# Reading the interface of an LSm3 minibinder, change by change

The starting design is a 65-residue minibinder that sits against human U6 snRNA-associated Sm-like protein LSm3, using both helices and strands.

Target sequence: ADDVDQQQTTNTVEEPLDLIRLSLDERIYVKMRNDRELRGRLHAYDQHLNMILGDVEETVTTIEIDEETYEEIYKSTKRNIPMLFVRGDGVVLVAPPLRVG

Starting design: PRADELAFLARMLRYMEIIMRKGASERMVFLFPADSPEDPDGFVYYDIPFREVYAAARARYDALQ

Predicted starting complex, target first:
Amino acid sequence: ADDVDQQQTTNTVEEPLDLIRLSLDERIYVKMRNDRELRGRLHAYDQHLNMILGDVEETVTTIEIDEETYEEIYKSTKRNIPMLFVRGDGVVLVAPPLRVG
Amino acid sequence: PRADELAFLARMLRYMEIIMRKGASERMVFLFPADSPEDPDGFVYYDIPFREVYAAARARYDALQ
């Protein structure tokens, strides 16, 4: 039942869980490894950062070098996924989806 | 751990029921890290019909109660 576990406030993994708890039923931003970003409504989560997201916008960004000009070329692909399970071991960062133009 | 899994499953089932009530024959997507030495940063997508996912989640939920 009630306990006073002082360790749960000093772990960096536990800090994302506090933010995720406040984001339940709200929009959330999730950064995955290798330049994959997700924005969606958080329906469920657990202590391993496994998550159920709804109405998800997935953005995958790659950077290529133009062999003629040596310029960086950014290519982004976006798609919508109605309901997505995210496995927590691929999650790098979670945040509220602040509106930044 | 068991209470956390039950809470997760209960919320999952609730939202699946909401989506299915809208008449959508949707599929649920699962995003898993790939276990491939050729692409160690990659992900694999599994795309499974809601009916199958719901049945499995419900069965798991009932077994844990």

The binder's first helix lays F8, M12, M16 and I19 across a surface that includes target I52, M83 and F85. Its first strand pairs with the target backbone through V29 and L31, while the following loop and strand reach target R33, N34 and R36. All structures and outcomes here are computed predictions, untested by experiment.

Each trial modifies the best design so far, called the reference, and is compared with it.

## 1. F50M

Q: What happens when methionine replaces F50 in the binder's second helix?

A: F50M ranks about the same and is not kept. Either side chain rests against target M83, suggesting that this contact does not require an aromatic ring.

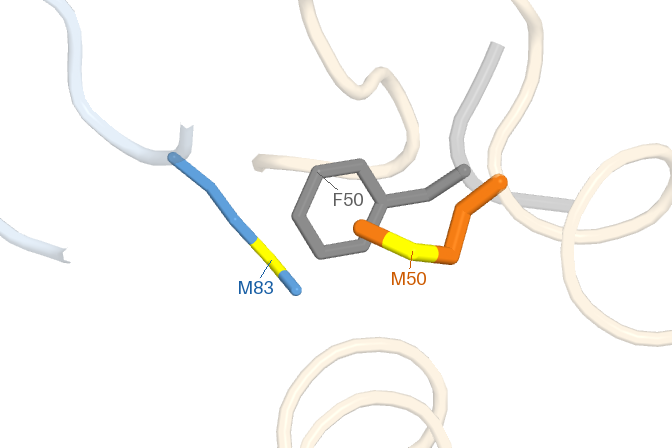
F50M beside target M83, with the old side chain gray, the new one orange and target residues blue. Each close-up shows one of several predicted models, with close polar atoms joined by dashes; the discussion ignores those that don't recur across predictions.

## 2. M12I

Q: How does isoleucine fare in place of M12 in the binder's first helix?

A: M12I makes predicted binding far weaker. Position 12 still touches target I52, but binder F8 loses contact with target A44, Y45 and I52. Isoleucine branches close to the backbone and may disturb how the helix seats.

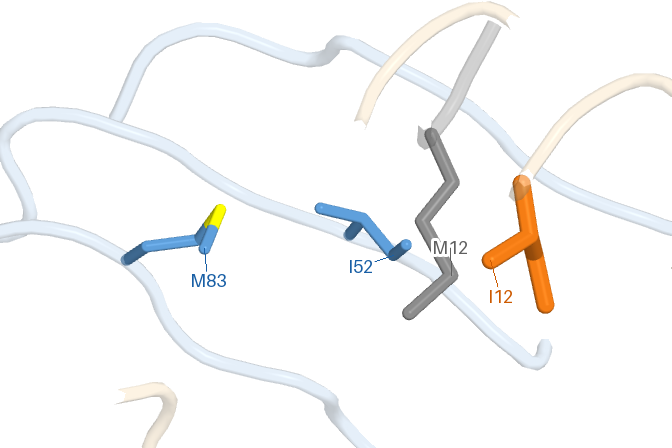
M12I with target I52 and M83.

## 3. P33Y

Q: What does tyrosine do at position 33, where the binder's first strand ends?

A: P33Y is probably a poorer predicted binder, so proline stays. Both residues touch target R33, but tyrosine trades target R87 and D89 for G90. The compact proline may fit this spot better.

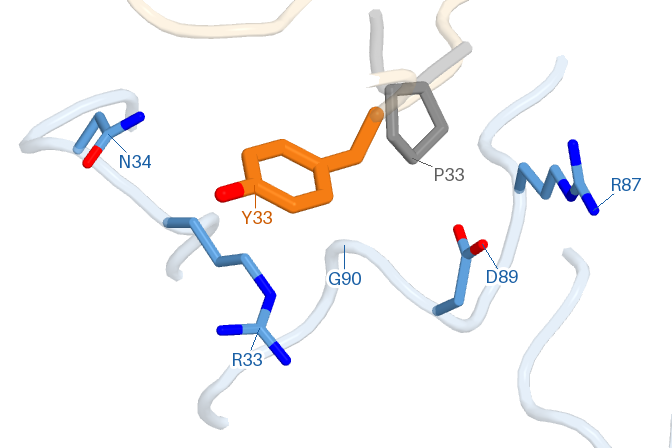
P33Y among target R33, N34, R87, D89 and G90.

## 4. M28F

Q: What if M28, in the binder's first strand, becomes phenylalanine?

A: M28F ranks far lower. Methionine nestles against target I52, M83 and F85, whereas the variant cannot be placed reliably. A rigid ring may not fit where a flexible chain does.

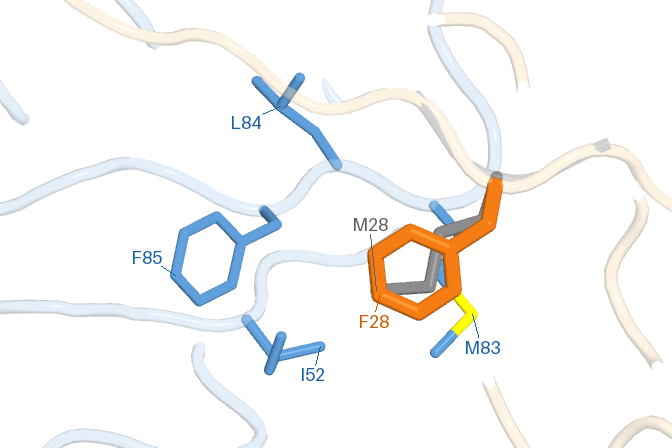
M28F with target I52, M83, L84 and F85.

## 5. V29T

Q: How does the same strand respond to threonine in place of V29?

A: With V29T, predicted binding is stronger, and this becomes the reference. Threonine adds a hydroxyl to a valine-like shape, retaining the packing on target I81 and L84 and the backbone hydrogen bonds to M83 and F85. Binder D4 newly meets target D46 and Q47, but the unchanged local contacts do not explain the gain.

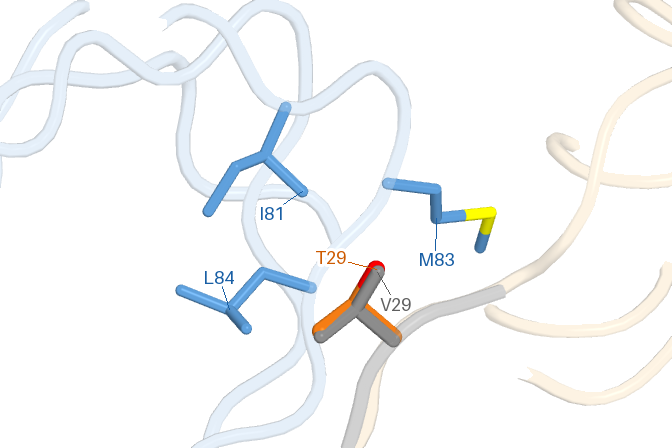
V29T beside target I81, M83 and L84.

## 6. M12F and T29A

Q: What comes of a larger side chain at binder position 12 and a smaller one at 29?

A: M12F with T29A is a large predicted loss, leaving no dependable bound arrangement. Phenylalanine might crowd target I52, and alanine offers less surface to target I81 and L84. Either or both could be responsible.

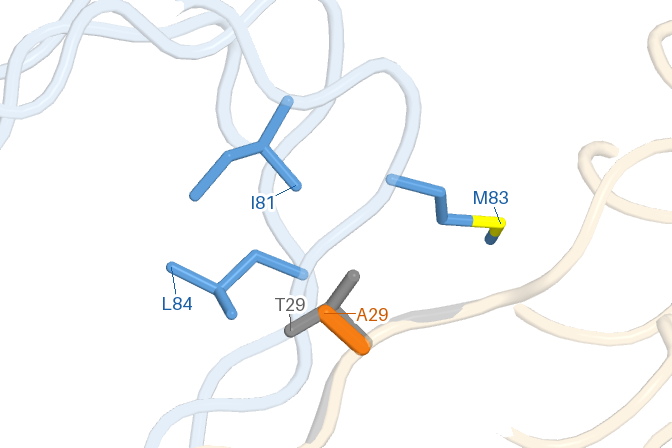
T29A with target I81, M83 and L84.

## 7. M28K and F50I

Q: How do lysine at binder position 28 and isoleucine at 50 fare together?

A: M28K with F50I ranks far lower, and the binder's placement becomes uncertain. Both original residues touch target M83. Putting lysine's charge on that hydrophobic patch is plausibly costly, though F50I may contribute.

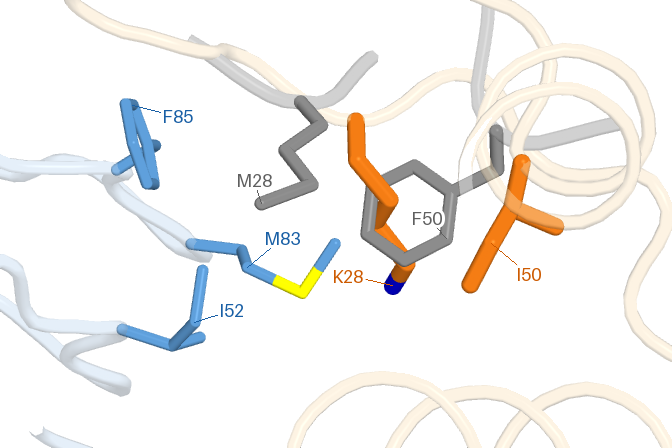
M28K and F50I with target I52, M83 and F85.

## 8. P1S and I19Y

Q: What follows from serine at the binder's N-terminus and tyrosine at position 19 in its first helix?

A: P1S with I19Y is a predicted gain, and both enter the reference. Y19 preserves isoleucine's contact with target M83 and also reaches target H43, packing against it and forming a hydrogen bond. S1 only grazes target Q47, where proline had no steady partner. Tyrosine looks the likelier contributor, but neither change is tested alone.

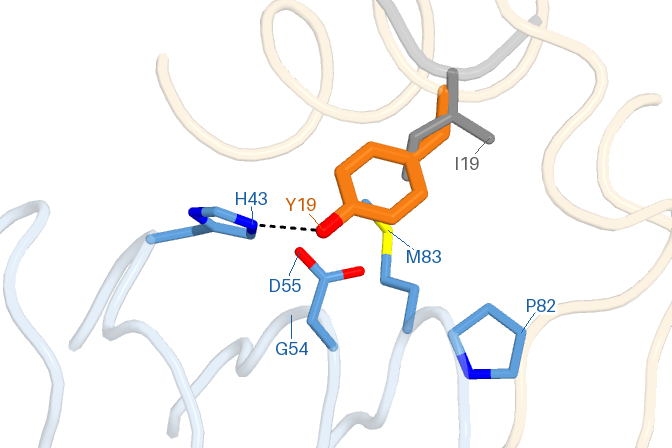
I19Y with target H43, G54, D55, P82 and M83.

## 9. P40E

Q: What does glutamate do in place of P40, in the loop between the binder's strands?

A: P40E leaves predicted binding essentially unchanged and is set aside. The residue's backbone hydrogen bond moves from target R33 to R36. Binder D41 gains a salt bridge to target R36 while binder L31 loses its backbone bond to target R87, so the rearrangements may cancel.

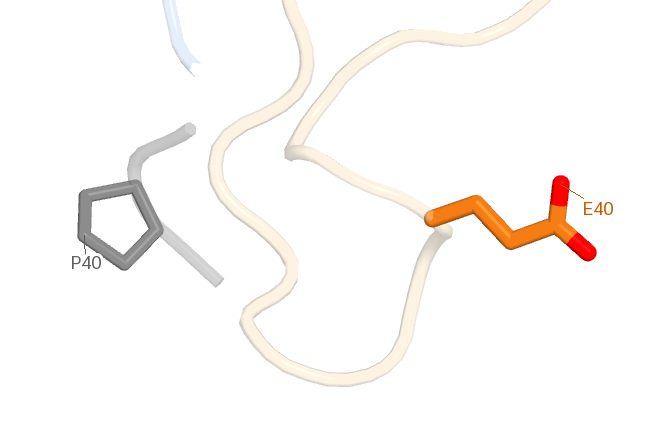
P40E, with the old binder laid onto the new pose.

## 10. Y15L and D41G

Q: What is the effect of leucine at binder helix position 15 and glycine at loop position 41?

A: Y15L with D41G ranks lower. Leucine touches target H43 and M83 but lacks tyrosine's hydrogen bond to target D25, and binder Y19 loses its hold on H43. Glycine keeps the backbone bond to target N34 and adds one to R33. This points toward the helix change without isolating it.

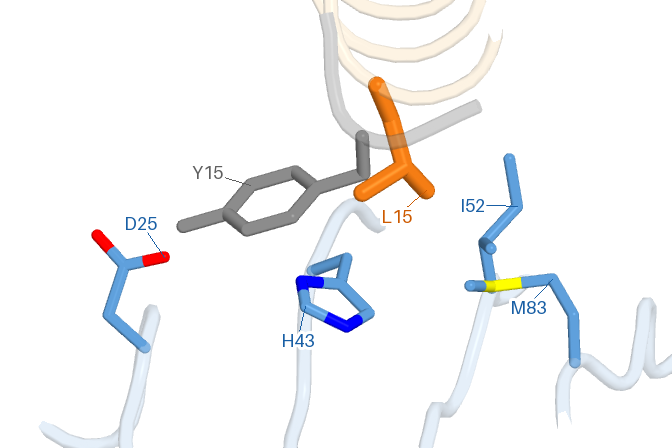
Y15L with target D25, H43, I52 and M83.

## 11. Y45R

Q: How does arginine compare with Y45 in the binder's second strand?

A: Y45R ranks slightly higher and is carried forward. Tyrosine hydrogen-bonds to target R36 and E58, whereas arginine forms a salt bridge with E58. Its positive charge also lies near target R36 and R79, and that repulsion may limit the benefit.

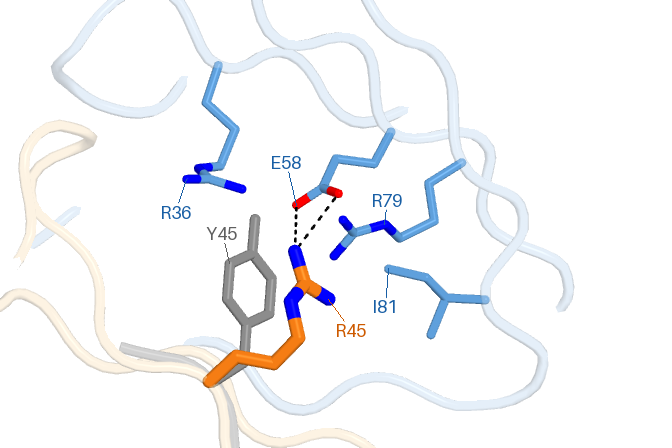
Y45R among target R36, E58, R79 and I81.

## 12. F32Y

Q: Does adding a hydroxyl to F32 in the binder's first strand matter?

A: The predicted effect of F32Y is neutral, and the reference stands. Both rings lie against target F85 and R87, and the hydroxyl finds no evident partner on the target.

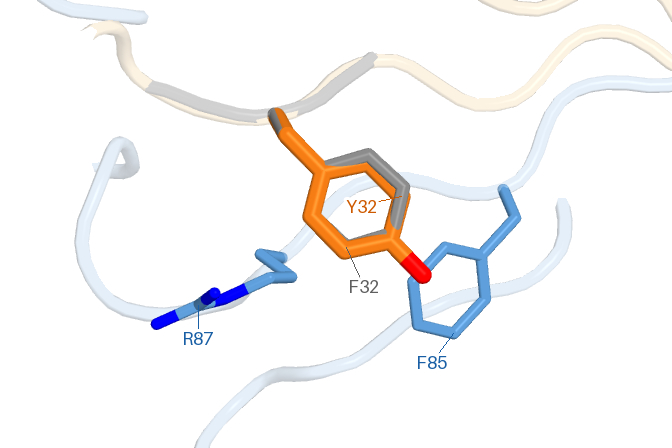
F32Y beside target F85 and R87.

## 13. M28D and G42Q

Q: What happens with aspartate at binder strand position 28 and glutamine at loop position 42?

A: M28D with G42Q is a far poorer predicted binder. The binder shifts: position 28 leaves target I52 and M83 for P82, and binder F30 moves onto the vacated patch. Q42 loses glycine's backbone bond to target R33. Aspartate's charge probably suits the hydrophobic patch badly, although the two effects cannot be separated.

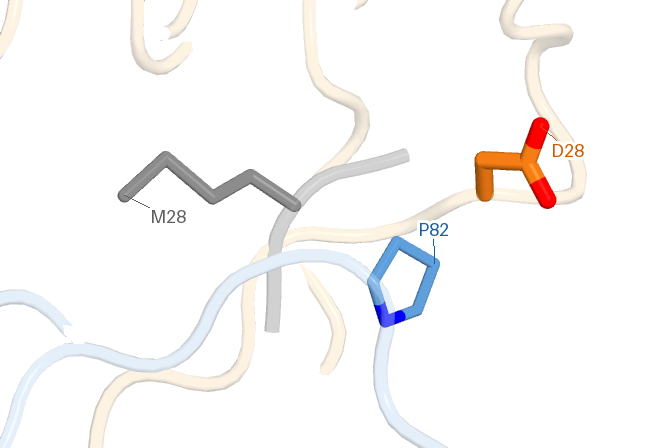
M28D near target P82, with the old binder laid onto the new pose.

## 14. L31V and D41Q

Q: What about a shorter side chain at binder strand position 31 and an uncharged one at loop position 41?

A: L31V with D41Q weakens predicted binding. Valine touches target L84 instead of V86 and loses the backbone bond to target R87. Glutamine exchanges aspartate's salt bridge with target R36 for a backbone bond to N34. Looser strand pairing, the missing charge or both could account for the drop.

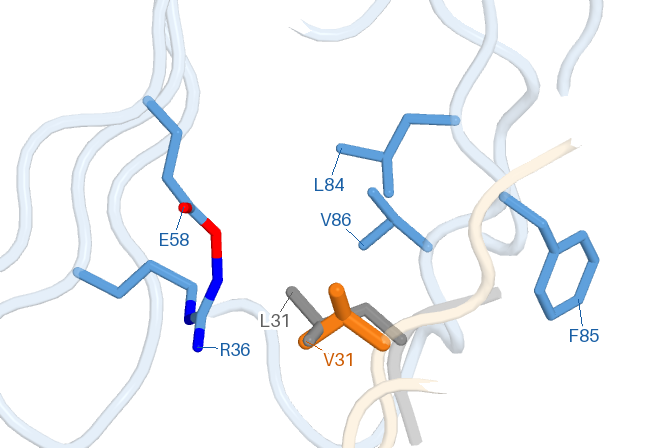
L31V with target R36, E58, L84, F85 and V86.

## 15. Y15L

Q: What does leucine at binder position 15 do on its own?

A: The predicted effect of Y15L is strongly negative. Again the hydrogen bond to target D25 disappears, along with the one from binder Y19 to target H43. Leucine's added contact with target M83 apparently cannot compensate. This supports Y15L as a cause of the loss in trial 10, though the reference differs.

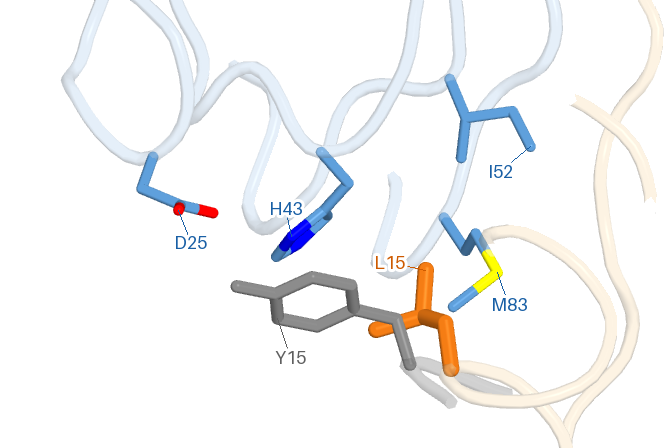
Y15L beside target D25, H43, I52 and M83.

## 16. S1Y and F32Q

Q: How does the binder fare with tyrosine at its N-terminus and glutamine at strand position 32?

A: S1Y with F32Q ranks about level with the reference, and neither is kept. Position 1 still just brushes target Q47. Glutamine gives up target F85 but stays against R87. The ring at 32 seems dispensable, unless other differences, such as binder D4's renewed hydrogen bond to target Q47, mask a cost.

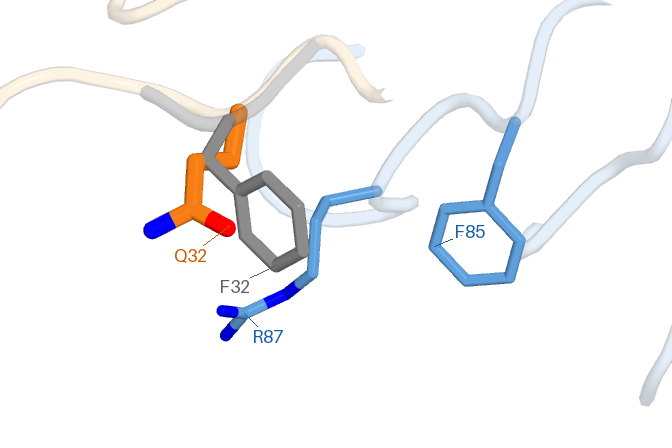
F32Q with target F85 and R87.

## 17. G42T

Q: What if threonine replaces G42 in the binder's loop?

A: G42T brings a slight predicted loss, so glycine stays. Its backbone bond to target R33 gives way to a glancing contact with N34, and binder D41 loses its salt bridge to target R36. Glycine may allow a loop shape that threonine adopts less easily.

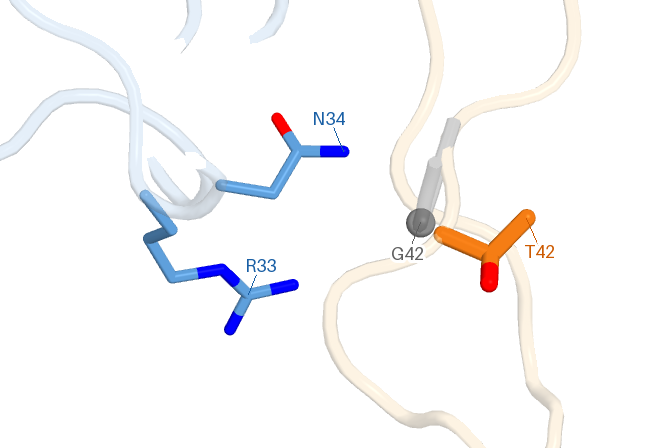
G42T near target R33 and N34.

## What LSm3 wants from a binder

The best design of the series carries P1S, I19Y, V29T and Y45R. It ranks far higher than the start, and its interface is predicted with confidence.

Final design: SRADELAFLARMLRYMEIYMRKGASERMTFLFPADSPEDPDGFVRYDIPFREVYAAARARYDALQ

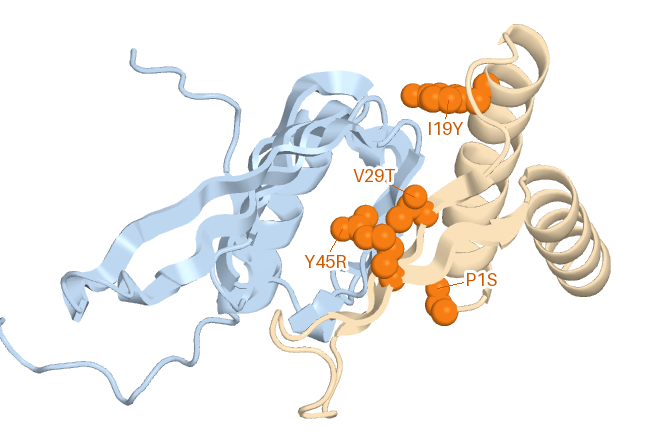
The final complex, with the target pale blue, the binder pale orange and side chains that differ from the start as orange spheres.

The predictions favor hydrophobic cover for target I52, M83 and F85, supplied here by binder F8 and flexible methionines at 12 and 28. Beside that patch, they favor tyrosines at binder positions 15 and 19, which combine packing with hydrogen bonds to target D25 and H43.

The binder's first strand pairs with the target backbone, with threonine preferred at 29 and leucine retained at 31. Glycine at 42 and an arginine at 45 that reaches target E58 offer smaller predicted advantages, while binder positions 1, 32, 40 and 50 tolerate at least some variation.

Above all, the predictions argue against branched or aromatic replacements at binder position 12, a ring or a charge at 28, and giving up the hydrogen-bonding tyrosine at 15, with M12I, M28F and Y15L providing the direct evidence.